# Reading a nanobody interface on a SiaC family protein

How does a binder hold a surface built largely from β-strands, where greasy side chains lie among charged ones? It has to cover the former without stranding the latter away from water. The target here is a SiaC family regulatory phosphoprotein domain-containing protein from Salinivirgaceae, and the binder is a nanobody.

Target: MIFNEGDHHKPSIKFDKETGTLSVTGSSYPENAEKVYYPVLDWLSEFDFGQTPKMILHISLKYYNTATSKKLFEIIKKYNQAWKNGQKTEIRWEYMSDDEDMFESGRYYSELVEVPFHFIEIPD

Starting nanobody: QVQLVESGGGLVQAGGSLRLSCAASGFTIDDYVGYWYRQAPGKEREWVAAILPGGDITRYADSVKGRFTISRDNAKNTVYLQMNSLKPEDTAVYYCNVQKLGRRPGELSYWGQGTQVTVSA

The predicted pose of the binder on its target:
């Protein structure tokens, strides 16, 4: 399922039911973050996190602005709530090894939630 | 005992292909990110490719994109690197590394001892 194909300003947002993975990939600084993220947030509001296998949120962004930061947290909170309800969810935060700011951004979110929050370093 | 063992290296002419294997024993790689690195004589080790748990997400260094393919078979507890269109500058010792998913990147990881790849002109 594809929520957004992505471009220079908008991330690719896709769900793969075979792996249970929702992926947000690329860069995100759209003029209207609501328009980009509303479809996936609306879909998540009715989503059954009890599906097998584990439901994974994979974030792989090279850059994102403040408006995106708020939308990412809305998504992350849905995964966290499912975890607190006993569902198997996890968050994977991918970052480039030389991008300390992106790593720290993920660390900030990880301190605010109980859902398993894993970091994936991509060397460059 | 825990170990990673690389195999499949060797001597090949430019334009040729090799397939490297990295077999894990003593633990399962299911929740590990798989990595390949290489180190040419007199140079620093450089990253080549990564494959996430599940095997559907891969990343490549610019120098190998389109020529190399990383894959994994969790049932065989093995990570692979298919190297096509090899060039003399691909000559290096190739290392496998796996890192467990966790809150601290690199906190639990294992390295192989390396396998030599030599590409002749």
């Amino acid at each position: 399922m594809i929520f957004n194909e992505g471009d220079h300003h908008k991330p690719s947002i896709k769900f793969d039911k075979e792996t249970g993975t929702l992926s947000v990939t690329g860069s995100s600084y759209p003029e209207n973050a609501e328009k980009v993220y509303y479809p996936v947030l609306d879909w998540l509001s009715e989503f059954d996190f009890g599906q097998t296998p584990k439901m994974i949120l994979h974030i792989s962004l090279k850059y994102y602005n403040t408006a995106t930061s708020k939308k990412l947290f809305e998504i992350i909170k849905k995964y966290n709530q499912a975890w607190k309800n006993g569902q198997k969810t996890e968050i994977r935060w991918e970052y480039m090894s030389d991008d300390e700011d992106m790593f720290e951004s993920g660390r900030y979110y990880s301190e605010l939630v109980e859902v398993p929050f894993h970091f994936i370093e991509i060397p460059d | 005992q825990v170990q990673l063992v690389e195999s499949g290296g060797g001597l090949v002419q430019a334009g040729g292909s090799l397939r490297l294997s990295c077999a894990a024993s003593g633990f399962t790689i299911d929740d590990y990110v798989g990595y390949w690195y290489r180190q040419a004589p007199g140079k620093e080790r450089e990253w080549v490719a990564a494959i996430l748990p599940g095997g559907d997400i891969t990343r490549y260094a610019d120098s190998v994109k389109g020529r190399f393919t990383i894959s994994r078979d969790n049932a065989k507890n093995t990570v692979y690197l298919q190297m096509n269109s090899l060039k003399p500058e691909d000559t290096a010792v190739y290392y496998c590394n796996v890192q467990k998913l966790g809150r601290r990147p690199g906190e639990l990881s294992y390295w192989g001892q390396g396998t030599q790849v030599t590409v002749s002109a």

Numbering runs sequentially along each chain rather than following an antibody scheme. Nothing is measured in a lab: structures and outcomes alike are computed.

## 1. Binder positions 50 and 102

Q: How does predicted binding respond to serine in place of Ala50 and arginine in place of Gly102?

A: It is severely impaired, and the complex cannot be modelled reliably. Beforehand, Ala50 in CDR2 grazes the target's Ile122, and Gly102 in CDR3 hydrogen-bonds, backbone to backbone, with the target's Phe119. Arginine may crowd that pairing, but either mutation could be responsible.

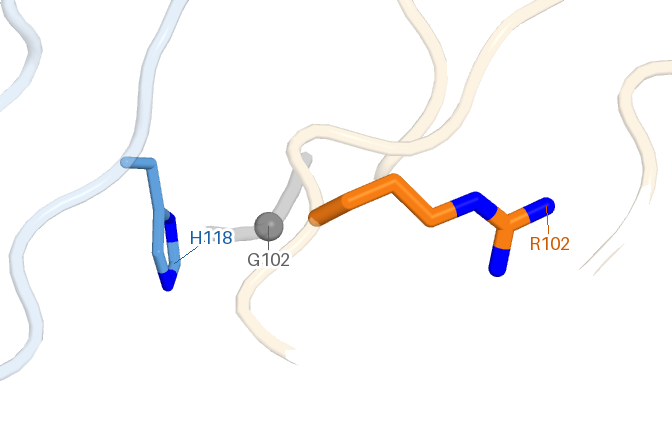
Arginine in place of Gly102 near the target's His118, laid onto the earlier pose, with old side chains gray, new ones orange and target residues blue. Only one of the repeated predictions is pictured each time, with dashes for its possible hydrogen bonds; the text counts only contacts that most of the models share.

## 2. Binder position 108

Q: Is predicted binding preserved, improved or reduced with glycine in place of Leu108?

A: Reduced. Neither residue at this CDR3 position keeps contact with the target. Elsewhere, the binder's Arg103 gains a hydrogen bond to the target's Val115 backbone, while its Pro105 leaves the target's Tyr95. The effect is presumably indirect, through loop shape.

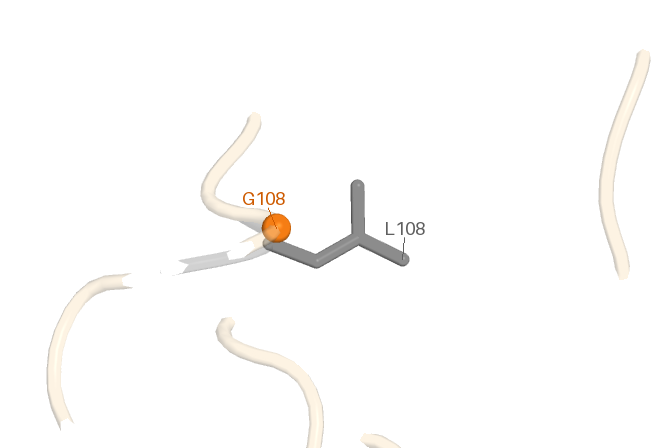
Glycine in place of Leu108, with no target residue close enough to draw.

## 3. Binder position 101

Q: Is valine in place of Leu101 predicted to be beneficial, detrimental or neutral?

A: Strongly detrimental. Leu101 in CDR3 rests against the target's His118 and Ile120, whereas the valine design finds no dependable pose. Valine is also hydrophobic, but it is shorter and branches earlier, so it probably cannot cover the same patch.

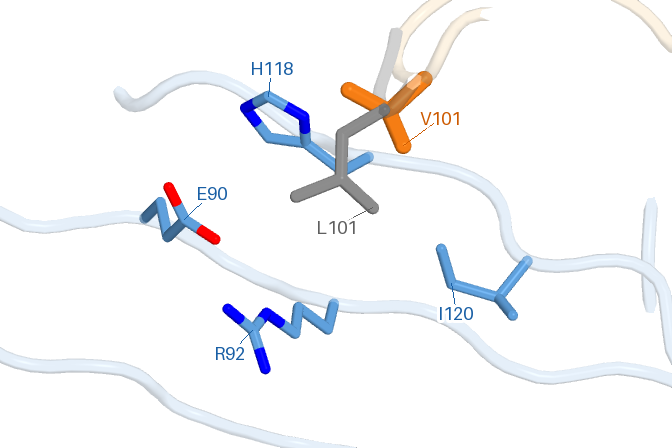
Valine in place of Leu101, with the target's Glu90, Arg92, His118 and Ile120.

## 4. Binder positions 57 and 59

Q: With leucine in place of Ile57 and tyrosine in place of Arg59, is this a stronger predicted binder than the best design so far?

A: No, much weaker, with no trustworthy pose. In the unmutated CDR2, Ile57 lies against the target's His58, while Arg59 forms a salt bridge with the target's Glu94 and leans on its Ile122. Losing the charge may matter, but the two effects are entangled.

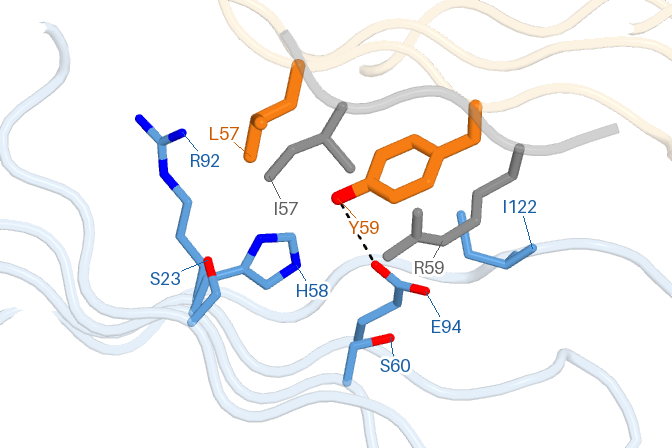
Leucine in place of Ile57 and tyrosine in place of Arg59, with the target's Ser23, His58, Ser60, Arg92, Glu94 and Ile122.

## 5. Binder position 108

Q: What happens to predicted binding with proline in place of Leu108?

A: It is badly impaired, and the binder's placement becomes uncertain. Leu108 has no lasting target contact to lose. Proline restricts the backbone and removes an amide hydrogen, which might distort CDR3.

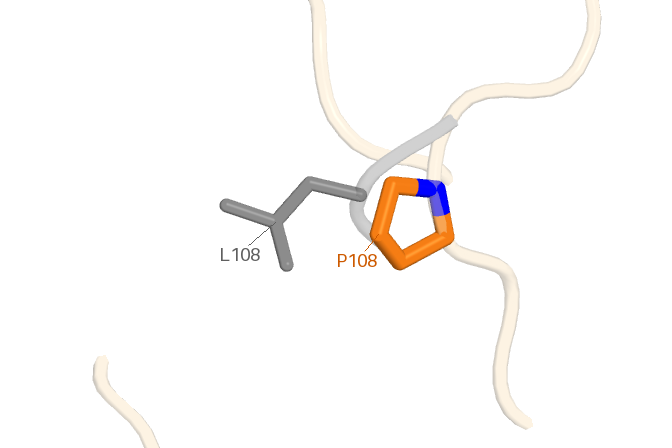
Proline in place of Leu108, with no target residue within drawing range.

## 6. Binder position 56

Q: Does glutamate in place of Asp56 preserve, improve or reduce predicted binding?

A: It roughly preserves it. Asp56 in CDR2 sits near a like charge, the target's Asp16. The longer glutamate rests on the target's Thr19 instead, but the exchange brings no clear gain, and aspartate stays.

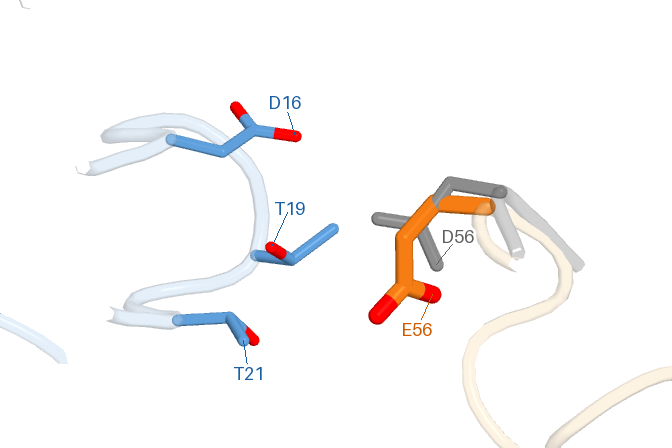
Glutamate in place of Asp56, with the target's Asp16, Thr19 and Thr21.

## 7. Binder position 101

Q: Beneficial, detrimental or neutral: which prediction fits glycine in place of Leu101?

A: Detrimental, by a wide margin. Packing on the target's His118 and Ile120 disappears, the binder shifts, and its Pro105 loses the target's Tyr95. Taken with valine, this suggests that the patch needs a side chain with leucine's reach.

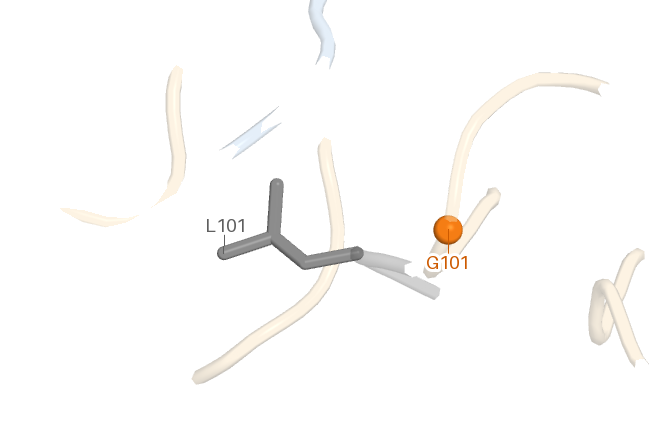
Glycine in place of Leu101, with the old binder laid onto the new pose and no target residue close enough to draw.

## 8. Binder position 102

Q: Does serine in place of Gly102 give a stronger predicted binder than the best design so far?

A: Yes, stronger, and serine is carried forward. The backbone bond to the target's Phe119 persists. The binder's Arg103 gains a hydrogen bond to the target's Val115 backbone, and its Pro105 leaves the target's Tyr95. Design 2 shows those same shifts with the opposite outcome, so they cannot alone explain the gain. Perhaps a small side chain steadies the loop without crowding it.

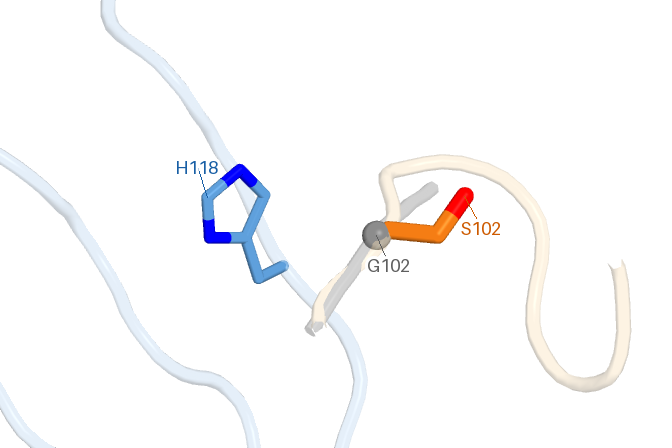
Serine in place of Gly102, with the target's His118.

## 9. Binder positions 54 and 104

Q: How would you describe predicted binding with leucine in place of Gly54 and tyrosine in place of Arg104?

A: Improved, and both mutations are kept. Gly54 in CDR2 has no steady contact, but leucine settles on the target's Thr19, as does the binder's Asp56. Position 104 in CDR3 makes no lasting contact before or after. Covering threonine's methyl group is a plausible benefit, though neither mutation is tested alone.

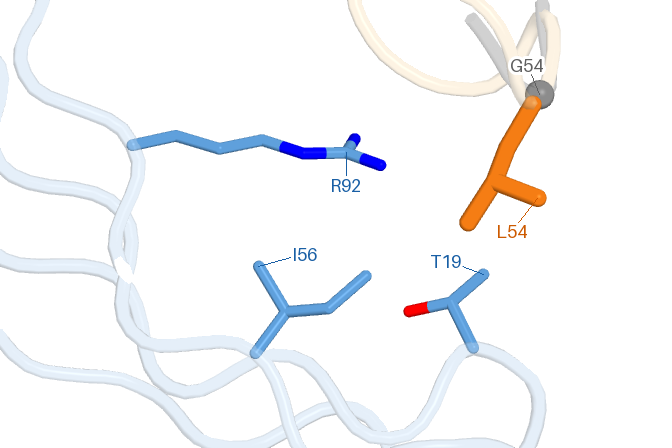
Leucine in place of Gly54, with the target's Thr19, Ile56 and Arg92.

## 10. Binder position 52

Q: With tyrosine in place of Leu52, is predicted binding preserved, improved or reduced?

A: Improved, so tyrosine joins the best design so far. Leu52 in CDR2 lies against the target's His58 and Ile120. Tyrosine keeps that packing and adds hydrogen bonds to the target's His58 and Glu94. A ring tipped with a hydroxyl seems to suit this boundary between greasy and polar surface.

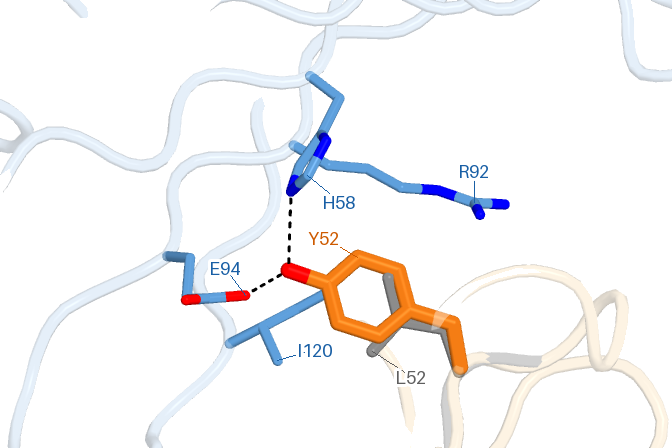
Tyrosine in place of Leu52, with the target's His58, Arg92, Glu94 and Ile120.

## 11. Binder position 103

Q: Would you label the predicted effect of glycine in place of Arg103 beneficial, detrimental or neutral?

A: Heavily detrimental. By now, Arg103 in CDR3 hydrogen-bonds to the target's backbone at Ser110 and Val115. Glycine only brushes the target's Phe117, His118 and Phe119. Arginine's long, donor-rich side chain probably anchors the loop, and glycine may also loosen it.

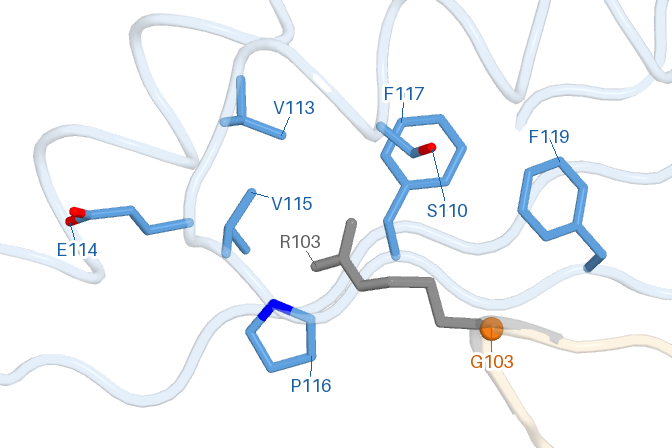
Glycine in place of Arg103, with the target's Ser110, Val113, Glu114, Val115, Pro116, Phe117 and Phe119.

## 12. Binder position 56

Q: Is the design with leucine in place of Asp56 predicted to bind more strongly than the best design so far?

A: No, far more weakly. Aspartate rests on the target's Thr19, whereas leucine hardly reaches it, and the binder's Ile57 loses the target's His58. Since glutamate is tolerated in an earlier background, this position may prefer an acidic or polar side chain.

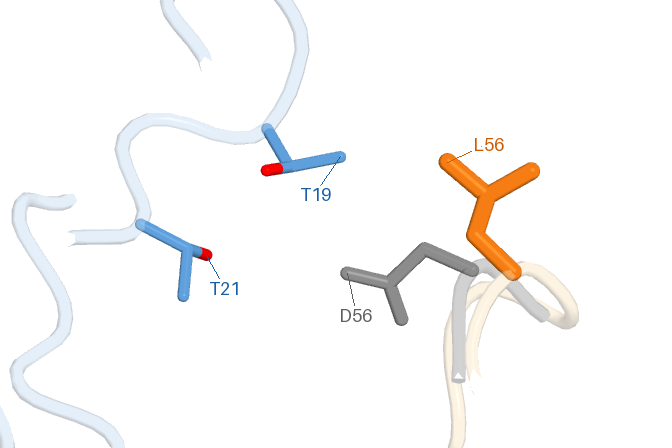
Leucine in place of Asp56, with the target's Thr19 and Thr21.

## 13. Binder positions 35 and 53

Q: What becomes of predicted binding with alanine in place of Tyr35 and serine in place of Pro53?

A: It is greatly impaired, leaving no convincing pose. Tyr35 in CDR1 hydrogen-bonds to the target's Glu121 backbone and covers its Pro123, while Pro53 in CDR2 just grazes the target's Arg92. Losing the ring is the obvious suspect, but proline may shape its loop, and the effects are not separated.

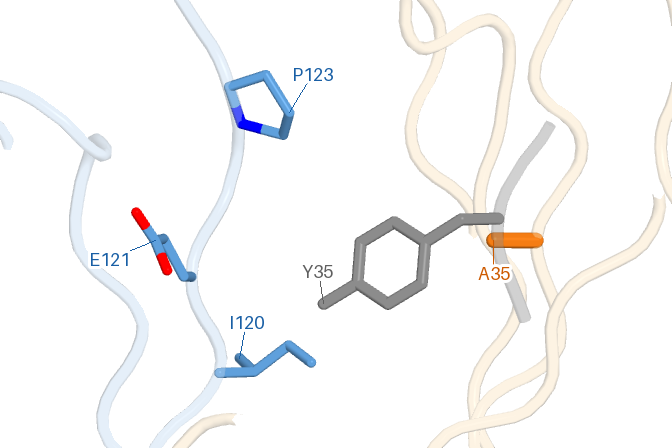
Alanine in place of Tyr35, with the target's Ile120, Glu121 and Pro123.

## 14. Binder position 59

Q: Is predicted binding preserved, improved or reduced by tyrosine in place of Arg59?

A: Reduced. Tyrosine keeps contact with the target's Ile122 and lies against its Glu94, but the salt bridge to that glutamate becomes a neutral hydrogen bond. The binder's framework Tyr37 also loses the target's Pro123. Charge pairing appears to matter here, consistent with design 4.

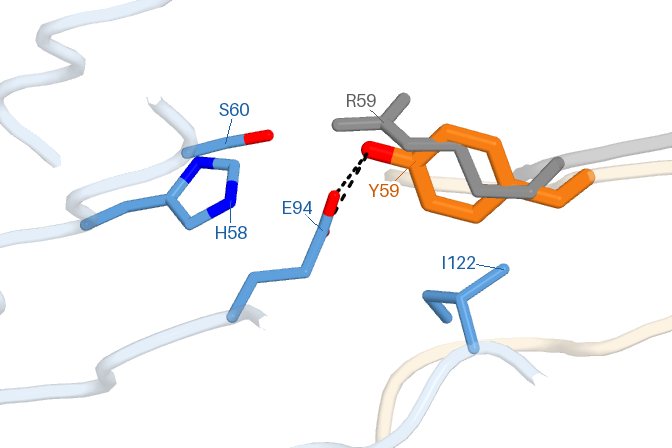
Tyrosine in place of Arg59, with the target's His58, Ser60, Glu94 and Ile122.

## 15. Binder position 108

Q: In the present background, is glycine in place of Leu108 predicted to be beneficial, detrimental or neutral?

A: About neutral, and leucine stays. Again, neither residue holds on to the target. The same mutation hurts in design 2, so its cost seems to depend on the rest of the binder; the contacts do not say why.

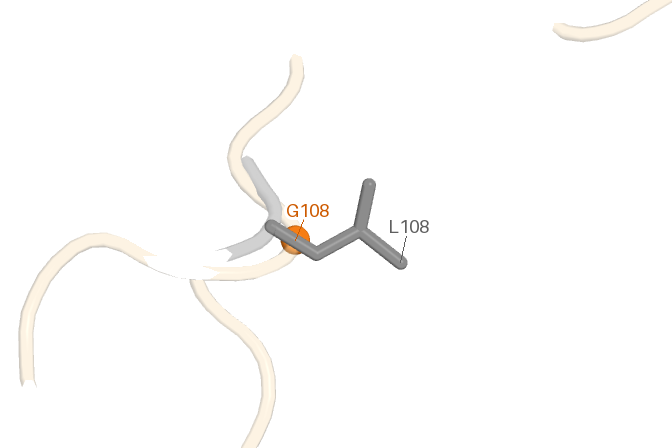
Glycine in place of Leu108, with no target residue near enough to show.

## What this target wants

The overall best is design 10, which carries Tyr52, Leu54, Ser102 and Tyr104. It has a confidently modelled interface and far better predicted binding than the start.

Final nanobody: QVQLVESGGGLVQAGGSLRLSCAASGFTIDDYVGYWYRQAPGKEREWVAAIYPLGDITRYADSVKGRFTISRDNAKNTVYLQMNSLKPEDTAVYYCNVQKLSRYPGELSYWGQGTQVTVSA

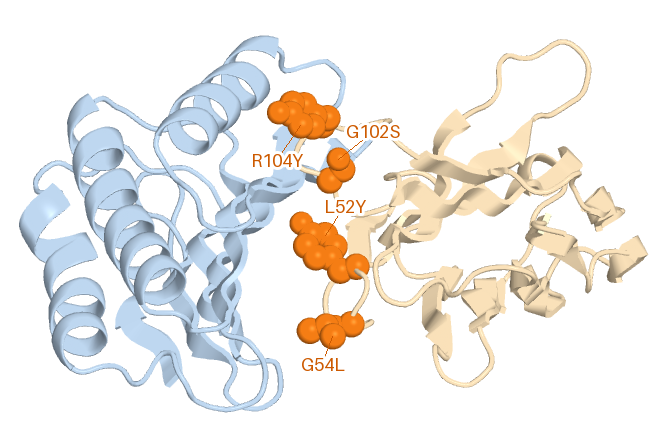
The final complex, with the target pale blue, the binder pale orange and the side chains that differ from the start as orange spheres.

The predictions favor hydrophobic cover along the target's stretch from His118 to Pro123. The binder's Leu101 covers His118 and Ile120, joined on Ile120 by its Val33, while its Tyr35, Tyr37 and Trp47 gather around Pro123. In CDR3, they favor a small serine at 102, pairing with the target's Phe119 backbone, and arginine at 103, reaching the target's backbone at Ser110 and Val115. The binder's Pro105 rests on the target's Phe103 and Phe119.

In CDR2, they favor tyrosine at 52 for the target's His58 and Glu94, a positive charge at 59 for that same glutamate, and an acidic residue at 56. Leucine at 54 and tyrosine at 104 are supported only as a pair.

They disfavor shortening Leu101, stripping Arg103, replacing Arg59 with tyrosine, and putting leucine at 56 or proline at 108. That last position shows that a binder residue can affect predicted binding without any steady contact with the target.